Client: What is the target?

Consultant: A V-SNARE coiled-coil homology domain-containing protein from Phytophthora fragariae, or possibly one domain of it. The site is mostly helical, mixing hydrophobic side chains with charged ones.

Client: The target sequence is MPAEPSMVDELMNMHKLIELVGRRIDDVKAKGLDAEVLQRSADMYRKKLNEMENRFCASNSFQCSSAYVVTRAK

My starting binder is this nanobody: QVKLEESGGGLVQAGGSLRLSCAASGSTSSIAFMGWFRQAPGKEREFVADILWDAGVTYYADSVKGRFTIYRDNYKNTVYLQMNSLKPEDTAVYYCNALIIADMRRYWGQGTQVTVSS

Backbone model:
């Protein structure tokens, strides 16, 4: 049976989505277009990421070291 | 796994119109972006238009802005591309594309040919 993505993979994927939406916001603003709805979407994804990180840390305190969290700064 | 099925391509005279459709099926629970790329013979695949699925916000390549309109049907997991004022330069294979949040991978359709004659 195929394996589900690990919780770490899900966190990393949410970071990638937030970065992608952020670049789209920059492009939209550079064209002089309104990015308000995109910004609200990015804010929603950041809130969801925070909730996912809190659940991950509650369940996996060992893996909550700053090392895994630092991957989102790359 | 996600499957994308395009339709609506064909041959049309310059100045004409076509509407492309693409339906997503399979593991489609969380689409991030869905839209279209195109590839002309001997050229690299290029972005045409997409939609941020949750917000419904559209985005277009400069070359098609004002002539093409992308829109969605959330219920059917389907995206459409209305192409007006077609030019011979729009001749290409048009590929539907979906970015899925769960794995952050882009899934591609098999493509539909659009040919615009002068």
């Amino acid at each position: 049976m195929p394996a589900e993505p690990s919780m770490v993979d899900e966190l990393m994927n949410m970071h990638k989505l937030i970065e992608l939406v952020g670049r789209r916001i920059d492009d939209v603003k550079a064209k002089g277009l309104d990015a308000e709805v995109l910004q609200r979407s990015a804010d929603m994804y950041r809130k969801k990421l925070n909730e996912m990180e809190n659940r991950f840390c509650a369940s996996n305190s060992f893996q909550c070291s700053s090392a895994y969290v630092v991957t989102r700064a790359k | 796994q996600v499957k994308l099925e395009e339709s609506g391509g064909g041959l049309v005279q310059a100045g004409g119109s076509l509407r492309l459709s693409c339906a997503a099926s399979g593991s489609t629970s969380s689409i991030a972006f869905m839209g279209w790329f195109r590839q002309a013979p001997g050229k690299e695949r290029e972005f045409v238009a997409d939609i941020l699925w949750d917000a419904g916000v559209t985005y277009y390549a400069d070359s098609v802005k004002g002539r093409f309109t992308i829109y969605r049907d959330n219920y059917k997991n389907t995206v459409y591309l209305q192409m007006n004022s077609l030019k011979p330069e729009d001749t290409a294979v048009y590929y539907c594309n979906a970015l899925i949040i769960a794995d952050m991978r882009r899934y591609w359709g098999q493509g539909t040919q659009v040919t615009v004659s002068s």

Consultant: Numbering runs sequentially along each chain, without an antibody scheme. None of these binders has been made or assayed, so all structures and outcomes are predictions.

Initially, binder CDR1 rests Phe33 on target Leu20, while CDR3 reaches target Asn13, Lys16 and Leu17. CDR2 meets the target from Arg24 to Tyr45. Each step is compared with the template, the best design so far.

Client: What does p.Ala55Thr do?

Consultant: It underperforms in silico. Binder Ala55, in CDR2, only grazes target Val37 and Ser41. With threonine there is no reliable binding pose, perhaps because a branched side chain fits poorly here.

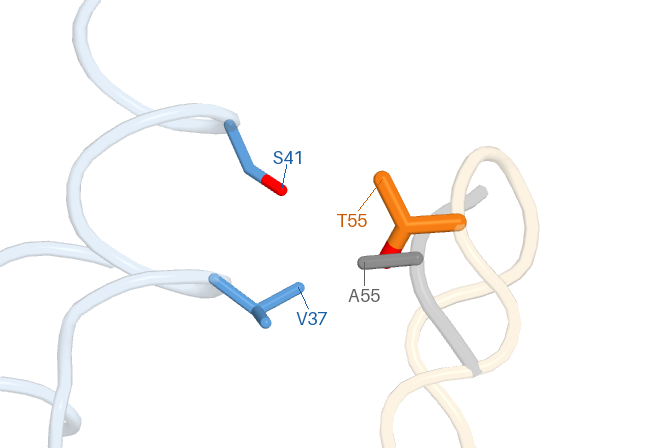
The p.Ala55Thr swap near target Val37 and Ser41, with the old side chain gray, the new one orange and target residues blue. Only one of the repeated predictions is pictured each time, with dashes for its possible hydrogen bonds; the text goes by what most predictions agree on, which may be fewer bonds.

Client: And p.Leu52Tyr/p.Ala55His?

Consultant: The pair is predicted to be severely damaging. Binder Leu52, also in CDR2, brushes target Leu38, Ser41 and Tyr45, and the variant finds no dependable placement. Two added rings may crowd the helix, though neither can be blamed individually.

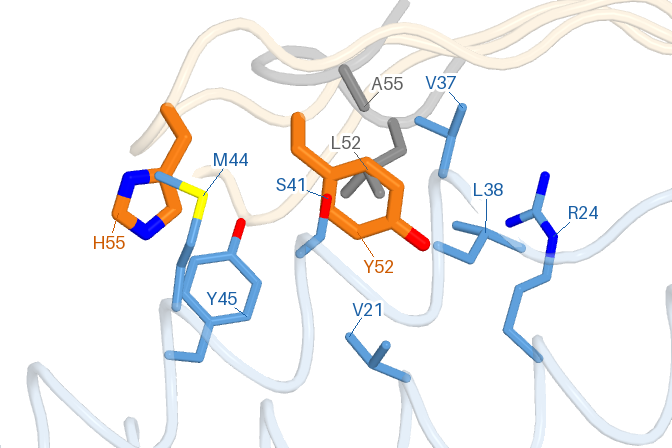
The p.Leu52Tyr/p.Ala55His swaps amid target residues including Val37, Leu38, Ser41 and Tyr45.

Client: What about p.Leu52Asn/p.Tyr59Val?

Consultant: This underperforms by a wide margin in silico. Binder Tyr59, in CDR2, lies against target Arg24, Val28 and Lys31. Valine has less reach, and asparagine puts a polar group near target Leu38. Either could explain why the pose becomes uncertain.

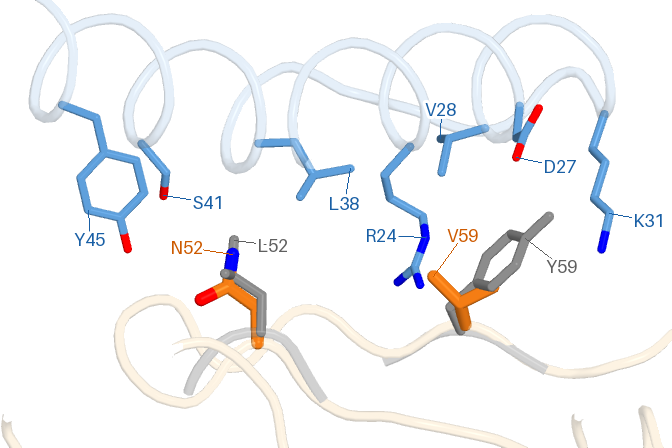
The p.Leu52Asn/p.Tyr59Val variant laid onto the template's pose, near target Arg24, Val28, Lys31 and Leu38.

Client: How does p.Asp54Trp/p.Ala102Gln fare?

Consultant: It is predicted to be tolerated, about level with the template, which stays. In CDR2, Asp54's hydrogen bond to target Tyr45 gives way to tryptophan packing. In CDR3, Gln102 leans on target Asn13, and its backbone hydrogen bond moves from that residue to Lys16.

Binder Phe33 and Leu52 gain packing, while Tyr59 and Met104 lose some and framework Asp62 loses its salt bridge to target Lys31. The changes seem to cancel.

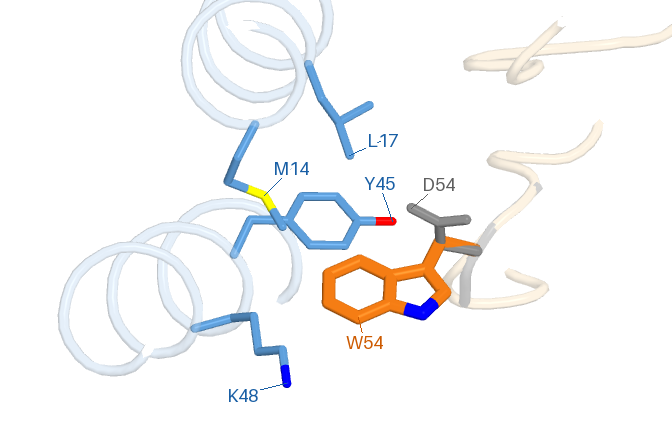
The p.Asp54Trp swap near target Leu17, Tyr45 and Lys48, with the old binder laid onto the new pose.

Client: What happens with p.Tyr59Asn?

Consultant: A large loss is predicted, with no convincing pose. Small, polar asparagine probably cannot replace the ring's coverage of target Val28 and the hydrocarbon stems of Arg24 and Lys31.

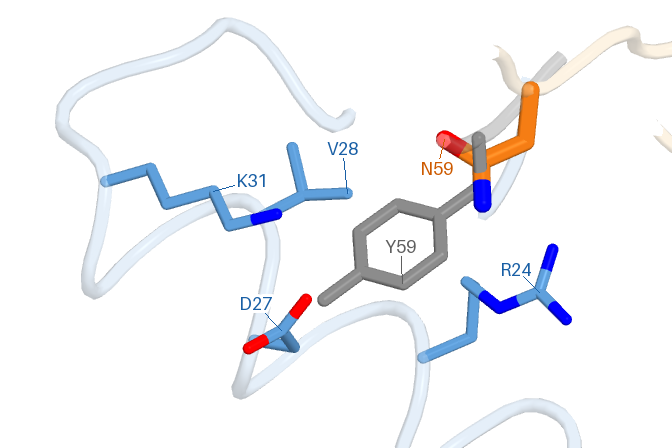
The p.Tyr59Asn swap beside target Arg24, Asp27, Val28 and Lys31.

Client: And p.Phe33Ser/p.Asp54Leu?

Consultant: In silico it underperforms badly, and its placement is unresolved. Serine removes the binder's ring from target Leu20, and leucine cannot hydrogen-bond to target Tyr45. Since Trp54 gave up that bond in a tolerated pair, I suspect the missing ring, but the effects are not separated.

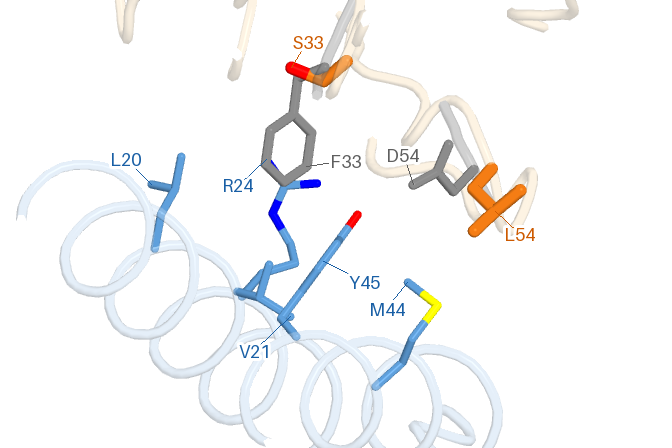
The p.Phe33Ser/p.Asp54Leu variant laid onto the template's pose, near target Leu20, Val21, Arg24 and Tyr45.

Client: What of p.Asp50Gln?

Consultant: It is predicted to be highly damaging. Binder Asp50, in CDR2, forms a salt bridge with target Arg24. Glutamine is longer and neutral, and no firm pose remains, suggesting that the charge pair anchors the binder.

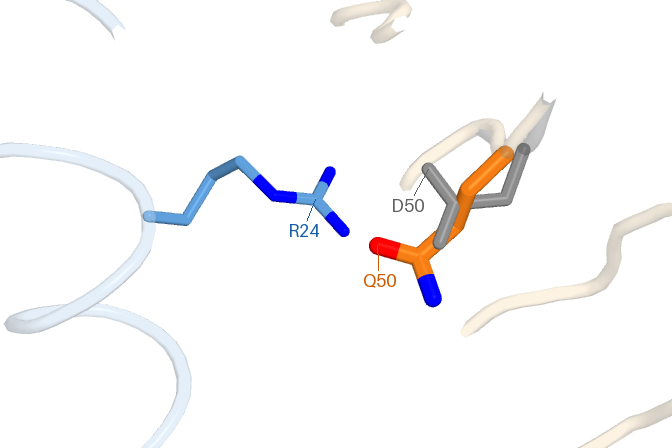
The p.Asp50Gln variant laid onto the template's pose, beside target Arg24.

Client: How about p.Ala55Ile?

Consultant: Isoleucine underperforms sharply in silico. Alanine's light touch on target Val37 and Ser41 gives way to an unsettled complex. As with threonine, branching may be awkward here, and a larger, nonpolar branch more so.

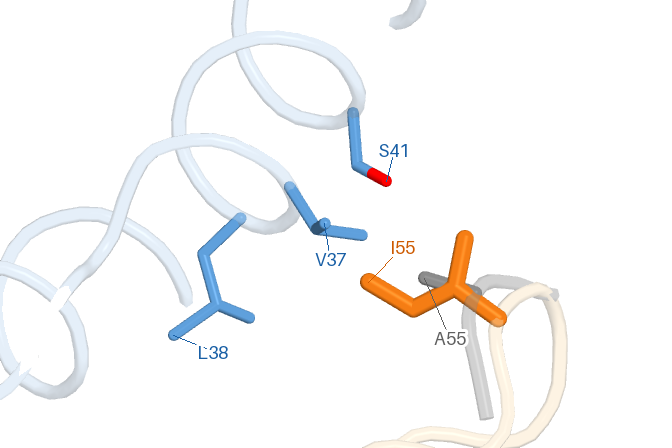
The p.Ala55Ile swap next to target Val37, Leu38 and Ser41.

Client: And p.Ala32Val?

Consultant: The prediction is heavy damage, with no trustworthy pose. Binder Ala32, in CDR1, only skims target Leu17, so the contacts explain little. Valine might disturb the loop that carries Phe33.

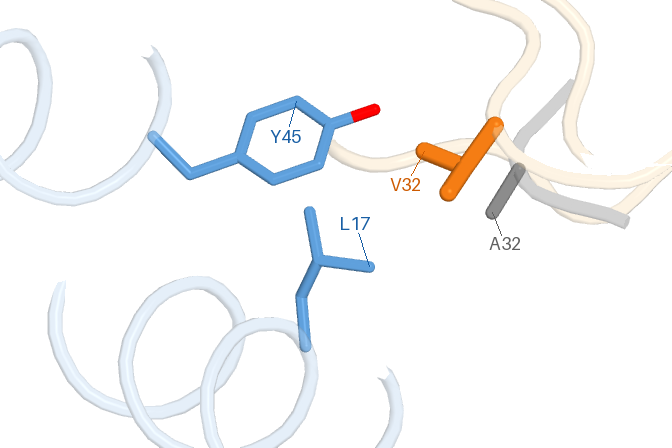
The p.Ala32Val swap near target Leu17 and Tyr45.

Client: What does p.Ala102Ser/p.Arg105Lys do?

Consultant: It outperforms the template in silico and replaces it. Binder Ser102 keeps alanine's backbone hydrogen bond to target Asn13, and neither arginine nor lysine at CDR3 position 105 holds a lasting target contact. The contacts do not explain the gain.

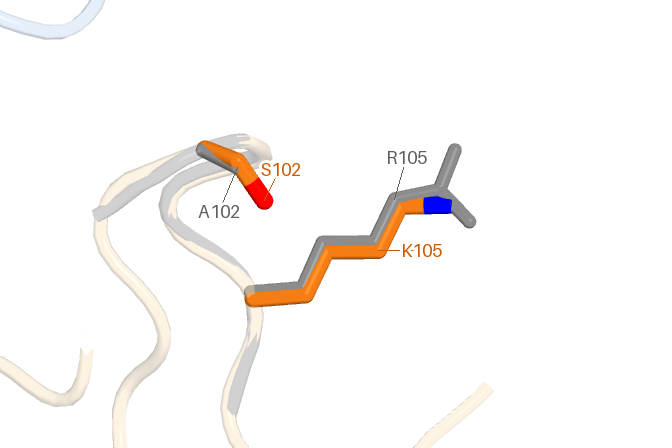
The p.Ala102Ser/p.Arg105Lys swaps, with no target residue close enough to be drawn.

Client: What about p.Val57Ile/p.Tyr59Thr/p.Asp103Tyr?

Consultant: The trio is predicted to be very damaging and cannot be placed reliably. In this template, binder Val57 sits against target Val37 and Leu38, and Asp103 grazes Asn13. Binder Tyr59 adds hydrogen bonds with target Asp27 and Lys31 to its packing. Threonine's short reach is a plausible cause, though either enlarged neighbor could contribute.

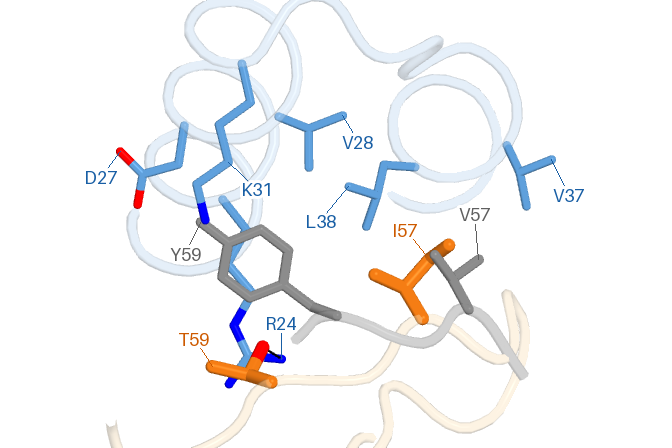
The p.Val57Ile and p.Tyr59Thr swaps near target Asp27, Val28, Lys31, Val37 and Leu38.

Client: And p.Ala55Thr on this template?

Consultant: It underperforms in silico here too. Where alanine hardly met the target, Thr55 now presses on Ser41 and hydrogen-bonds to it. The contacts leave the decline unexplained; an added hydrogen bond need not be a net gain.

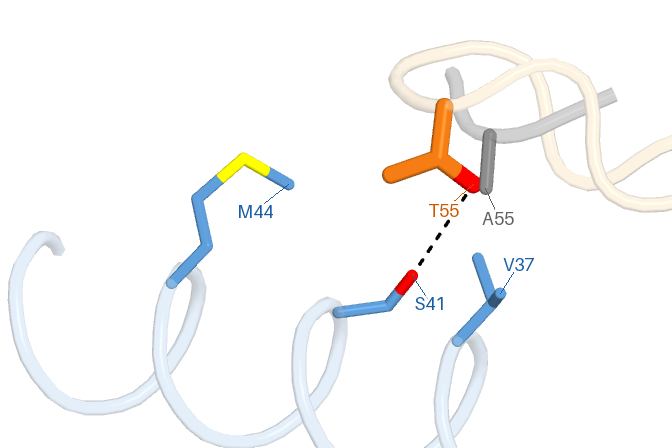
The p.Ala55Thr swap beside target Val37, Ser41 and Met44.

Client: How does p.Ala55Thr/p.Val57Asp/p.Leu99Thr fare?

Consultant: It is predicted to be advantageous and becomes the template, in a shifted pose. In CDR3, Leu99 only brushed target Leu20, whereas Thr99 nestles against it and hydrogen-bonds to Arg24, which suits a side chain with both methyl and hydroxyl groups. Binder Asp57 keeps target Val37 but leaves Leu38, and Thr55 just skims Ser41, Met44 and Tyr45.

Binder Phe33 gains target Arg24 and Leu38, and Asp54 adds packing on Tyr45. Binder Tyr59 leaves target Arg24 and Val28 and loses its hydrogen bond to Lys31. Thr55 alone was unfavorable, so the benefit presumably comes from its partners or the combination.

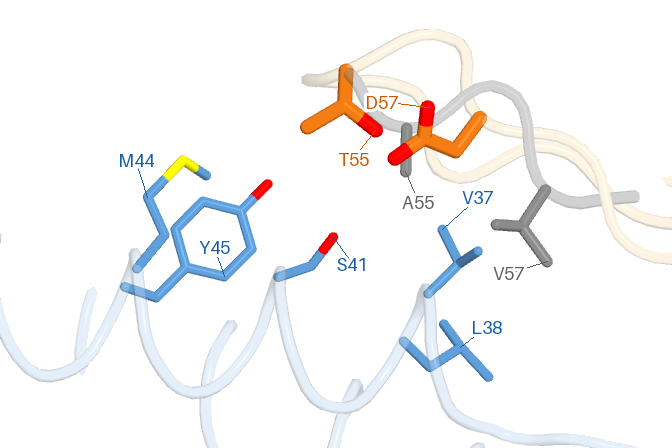
The p.Ala55Thr and p.Val57Asp swaps near target Val37, Leu38, Ser41, Met44 and Tyr45.

Client: What happens with p.Phe33Asp/p.Thr99Ile?

Consultant: It underperforms drastically in silico, without a credible pose. Aspartate puts a charge where the binder's ring now covers target Val21, Arg24 and Leu38. Isoleucine lacks Thr99's hydroxyl for bonding to target Arg24. Both losses could matter.

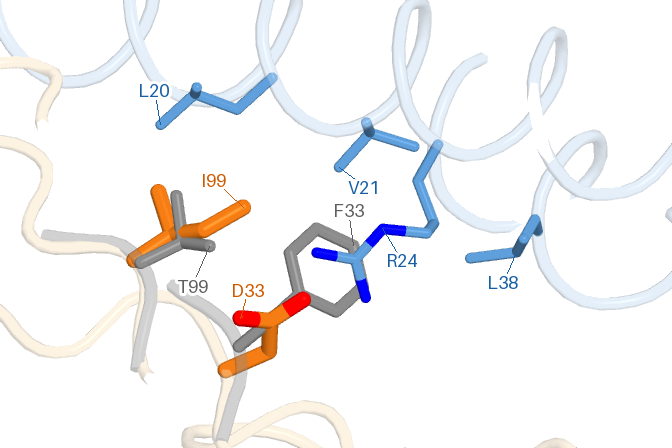
The p.Phe33Asp/p.Thr99Ile variant laid onto the template's pose, near target Leu20, Val21, Arg24 and Leu38.

Client: And p.Asp54Glu/p.Thr99Glu/p.Ser102Leu?

Consultant: These are predicted to be damaging. Binder Glu54 only grazes target Leu17 and Tyr45, giving up aspartate's hydrogen bond and packing with Tyr45. Binder Glu99 gains a salt bridge to target Arg24 but loses Leu20, while Leu102 keeps the backbone bond that Ser102 now makes to target Lys16. The new charge pair apparently cannot repay the lost fit.

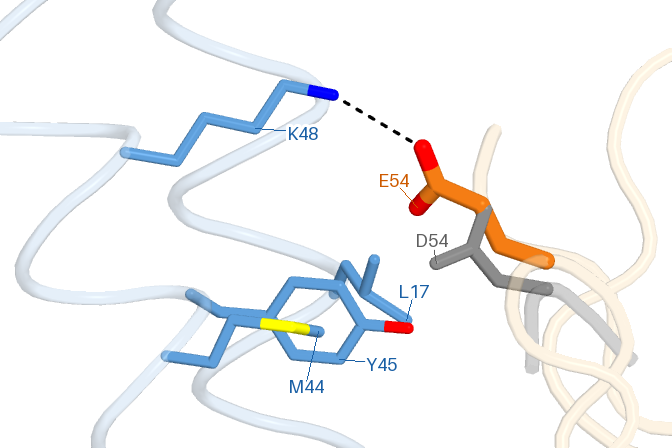
The p.Asp54Glu swap near target Leu17, Met44, Tyr45 and Lys48.

Client: What of p.Ile101Pro?

Consultant: Major damage is predicted, and the binder's position becomes doubtful. Its Ile101, in CDR3, lies against target Asn13 and Leu17. Proline offers less hydrophobic reach and constrains the backbone, possibly misplacing the loop.

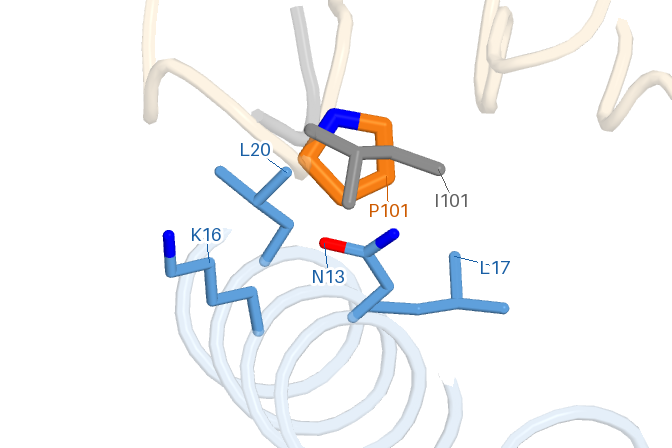
The p.Ile101Pro swap beside target Asn13, Lys16, Leu17 and Leu20.

Client: How about p.Tyr59Leu?

Consultant: Leucine outperforms tyrosine in silico and is carried forward. Since the pose shifted, binder position 59 faces target Val37 and Leu38. Leucine keeps those contacts, although binder Asp62 comes away from target Leu33. An aliphatic side chain plausibly suits this greasy patch better. The earlier swaps here were smaller residues, tried while tyrosine had other partners.

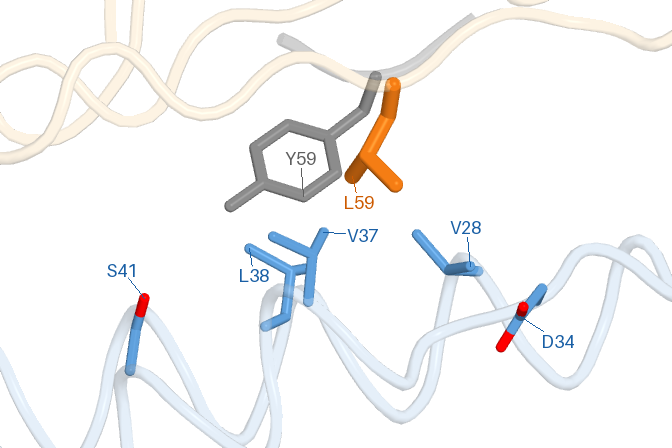
The p.Tyr59Leu swap near target Val28, Val37, Leu38 and Ser41.

Client: And p.Phe33Met?

Consultant: It underperforms markedly in silico. Binder Met33 still meets target Val21 and Arg24 but misses Leu38. Binder Leu59 gains target Val28, while framework Phe47 loses Lys31. Hydrophobicity alone seems insufficient; the broad, rigid ring probably bridges these residues better.

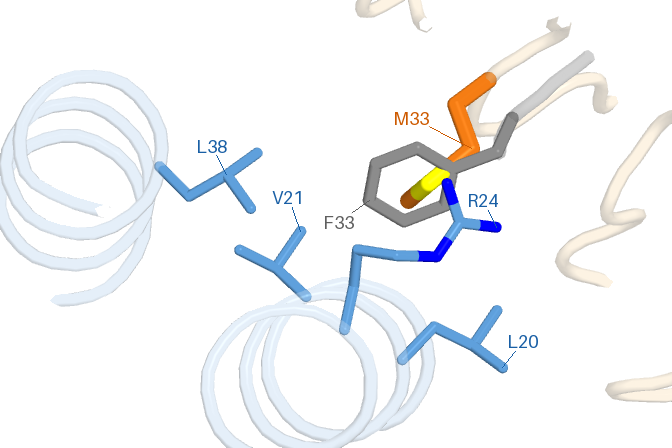
The p.Phe33Met swap amid target Leu20, Val21, Arg24 and Leu38.

Client: What does p.Asp54Trp/p.Asp57Leu/p.Ile101Val do?

Consultant: It is predicted to be severely damaging, leaving no well-defined pose. The swaps remove the side chains that hydrogen-bond binder Asp54 to target Tyr45 and Asp57 to Ser41, and shorten Ile101 against target Asn13, Lys16 and Leu17. Trp54 was tolerated in another setting, so no single culprit is clear.

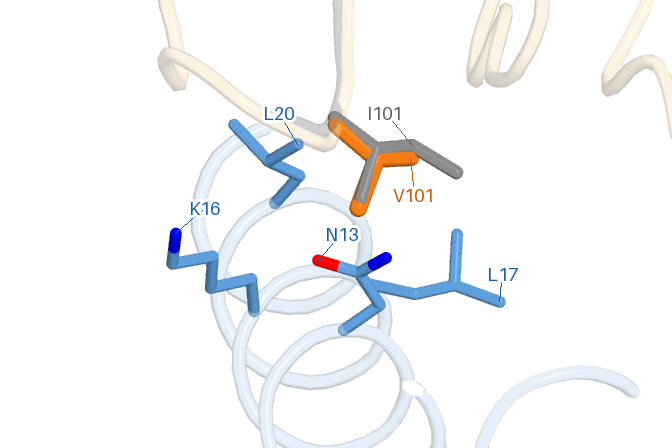
The p.Ile101Val swap near target Asn13, Lys16, Leu17 and Leu20.

Client: Which design is best overall?

Consultant: The one carrying p.Ala55Thr/p.Val57Asp/p.Tyr59Leu/p.Leu99Thr/p.Ala102Ser/p.Arg105Lys. It far outperforms the start in silico, and its interface is predicted with confidence.

Its sequence is QVKLEESGGGLVQAGGSLRLSCAASGSTSSIAFMGWFRQAPGKEREFVADILWDTGDTLYADSVKGRFTIYRDNYKNTVYLQMNSLKPEDTAVYYCNATIISDMKRYWGQGTQVTVSS

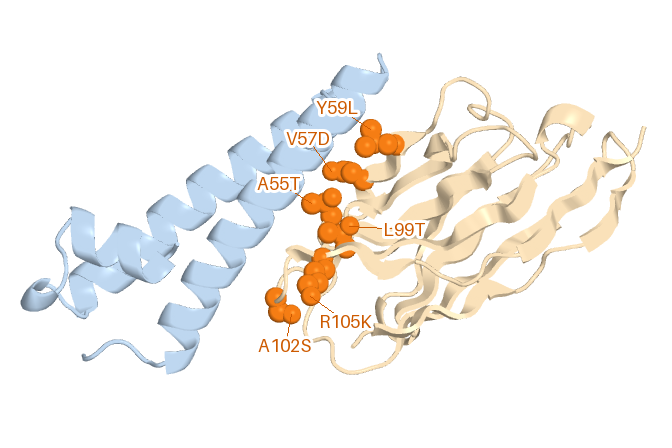
The whole final complex, with the target pale blue, the binder pale orange and side chains that differ from the start as orange spheres.

Client: So what does this target want from a binder?

Consultant: The predictions favor a design built around target Arg24, with binder Asp50 supplying a negative charge, Phe33 an aromatic ring that also spans target Val21 and Leu38, and Thr99 a small hydrogen-bonding side chain that also meets target Leu20.

In the final pose, they favor leucine at binder position 59 against target Val37 and Leu38, with Leu52 against target Leu38 and Tyr45. Short polar Asp54 and Asp57 bond to target Tyr45 and Ser41, though neither is tested alone. Hydrophobic Ile101 and Met104 cover the target from Asn13 to Leu20, and position 102 bonds through its backbone. At the edge, binder Phe47 meets target Lys31 and Leu33, and Arg106 pairs with target Asp27 despite lying near the like-charged Arg24.

They disfavor neutralizing Asp50, replacing the Phe33 ring, proline at 101, small polar residues at 59, valine at 32, and enlarging position 55 by itself.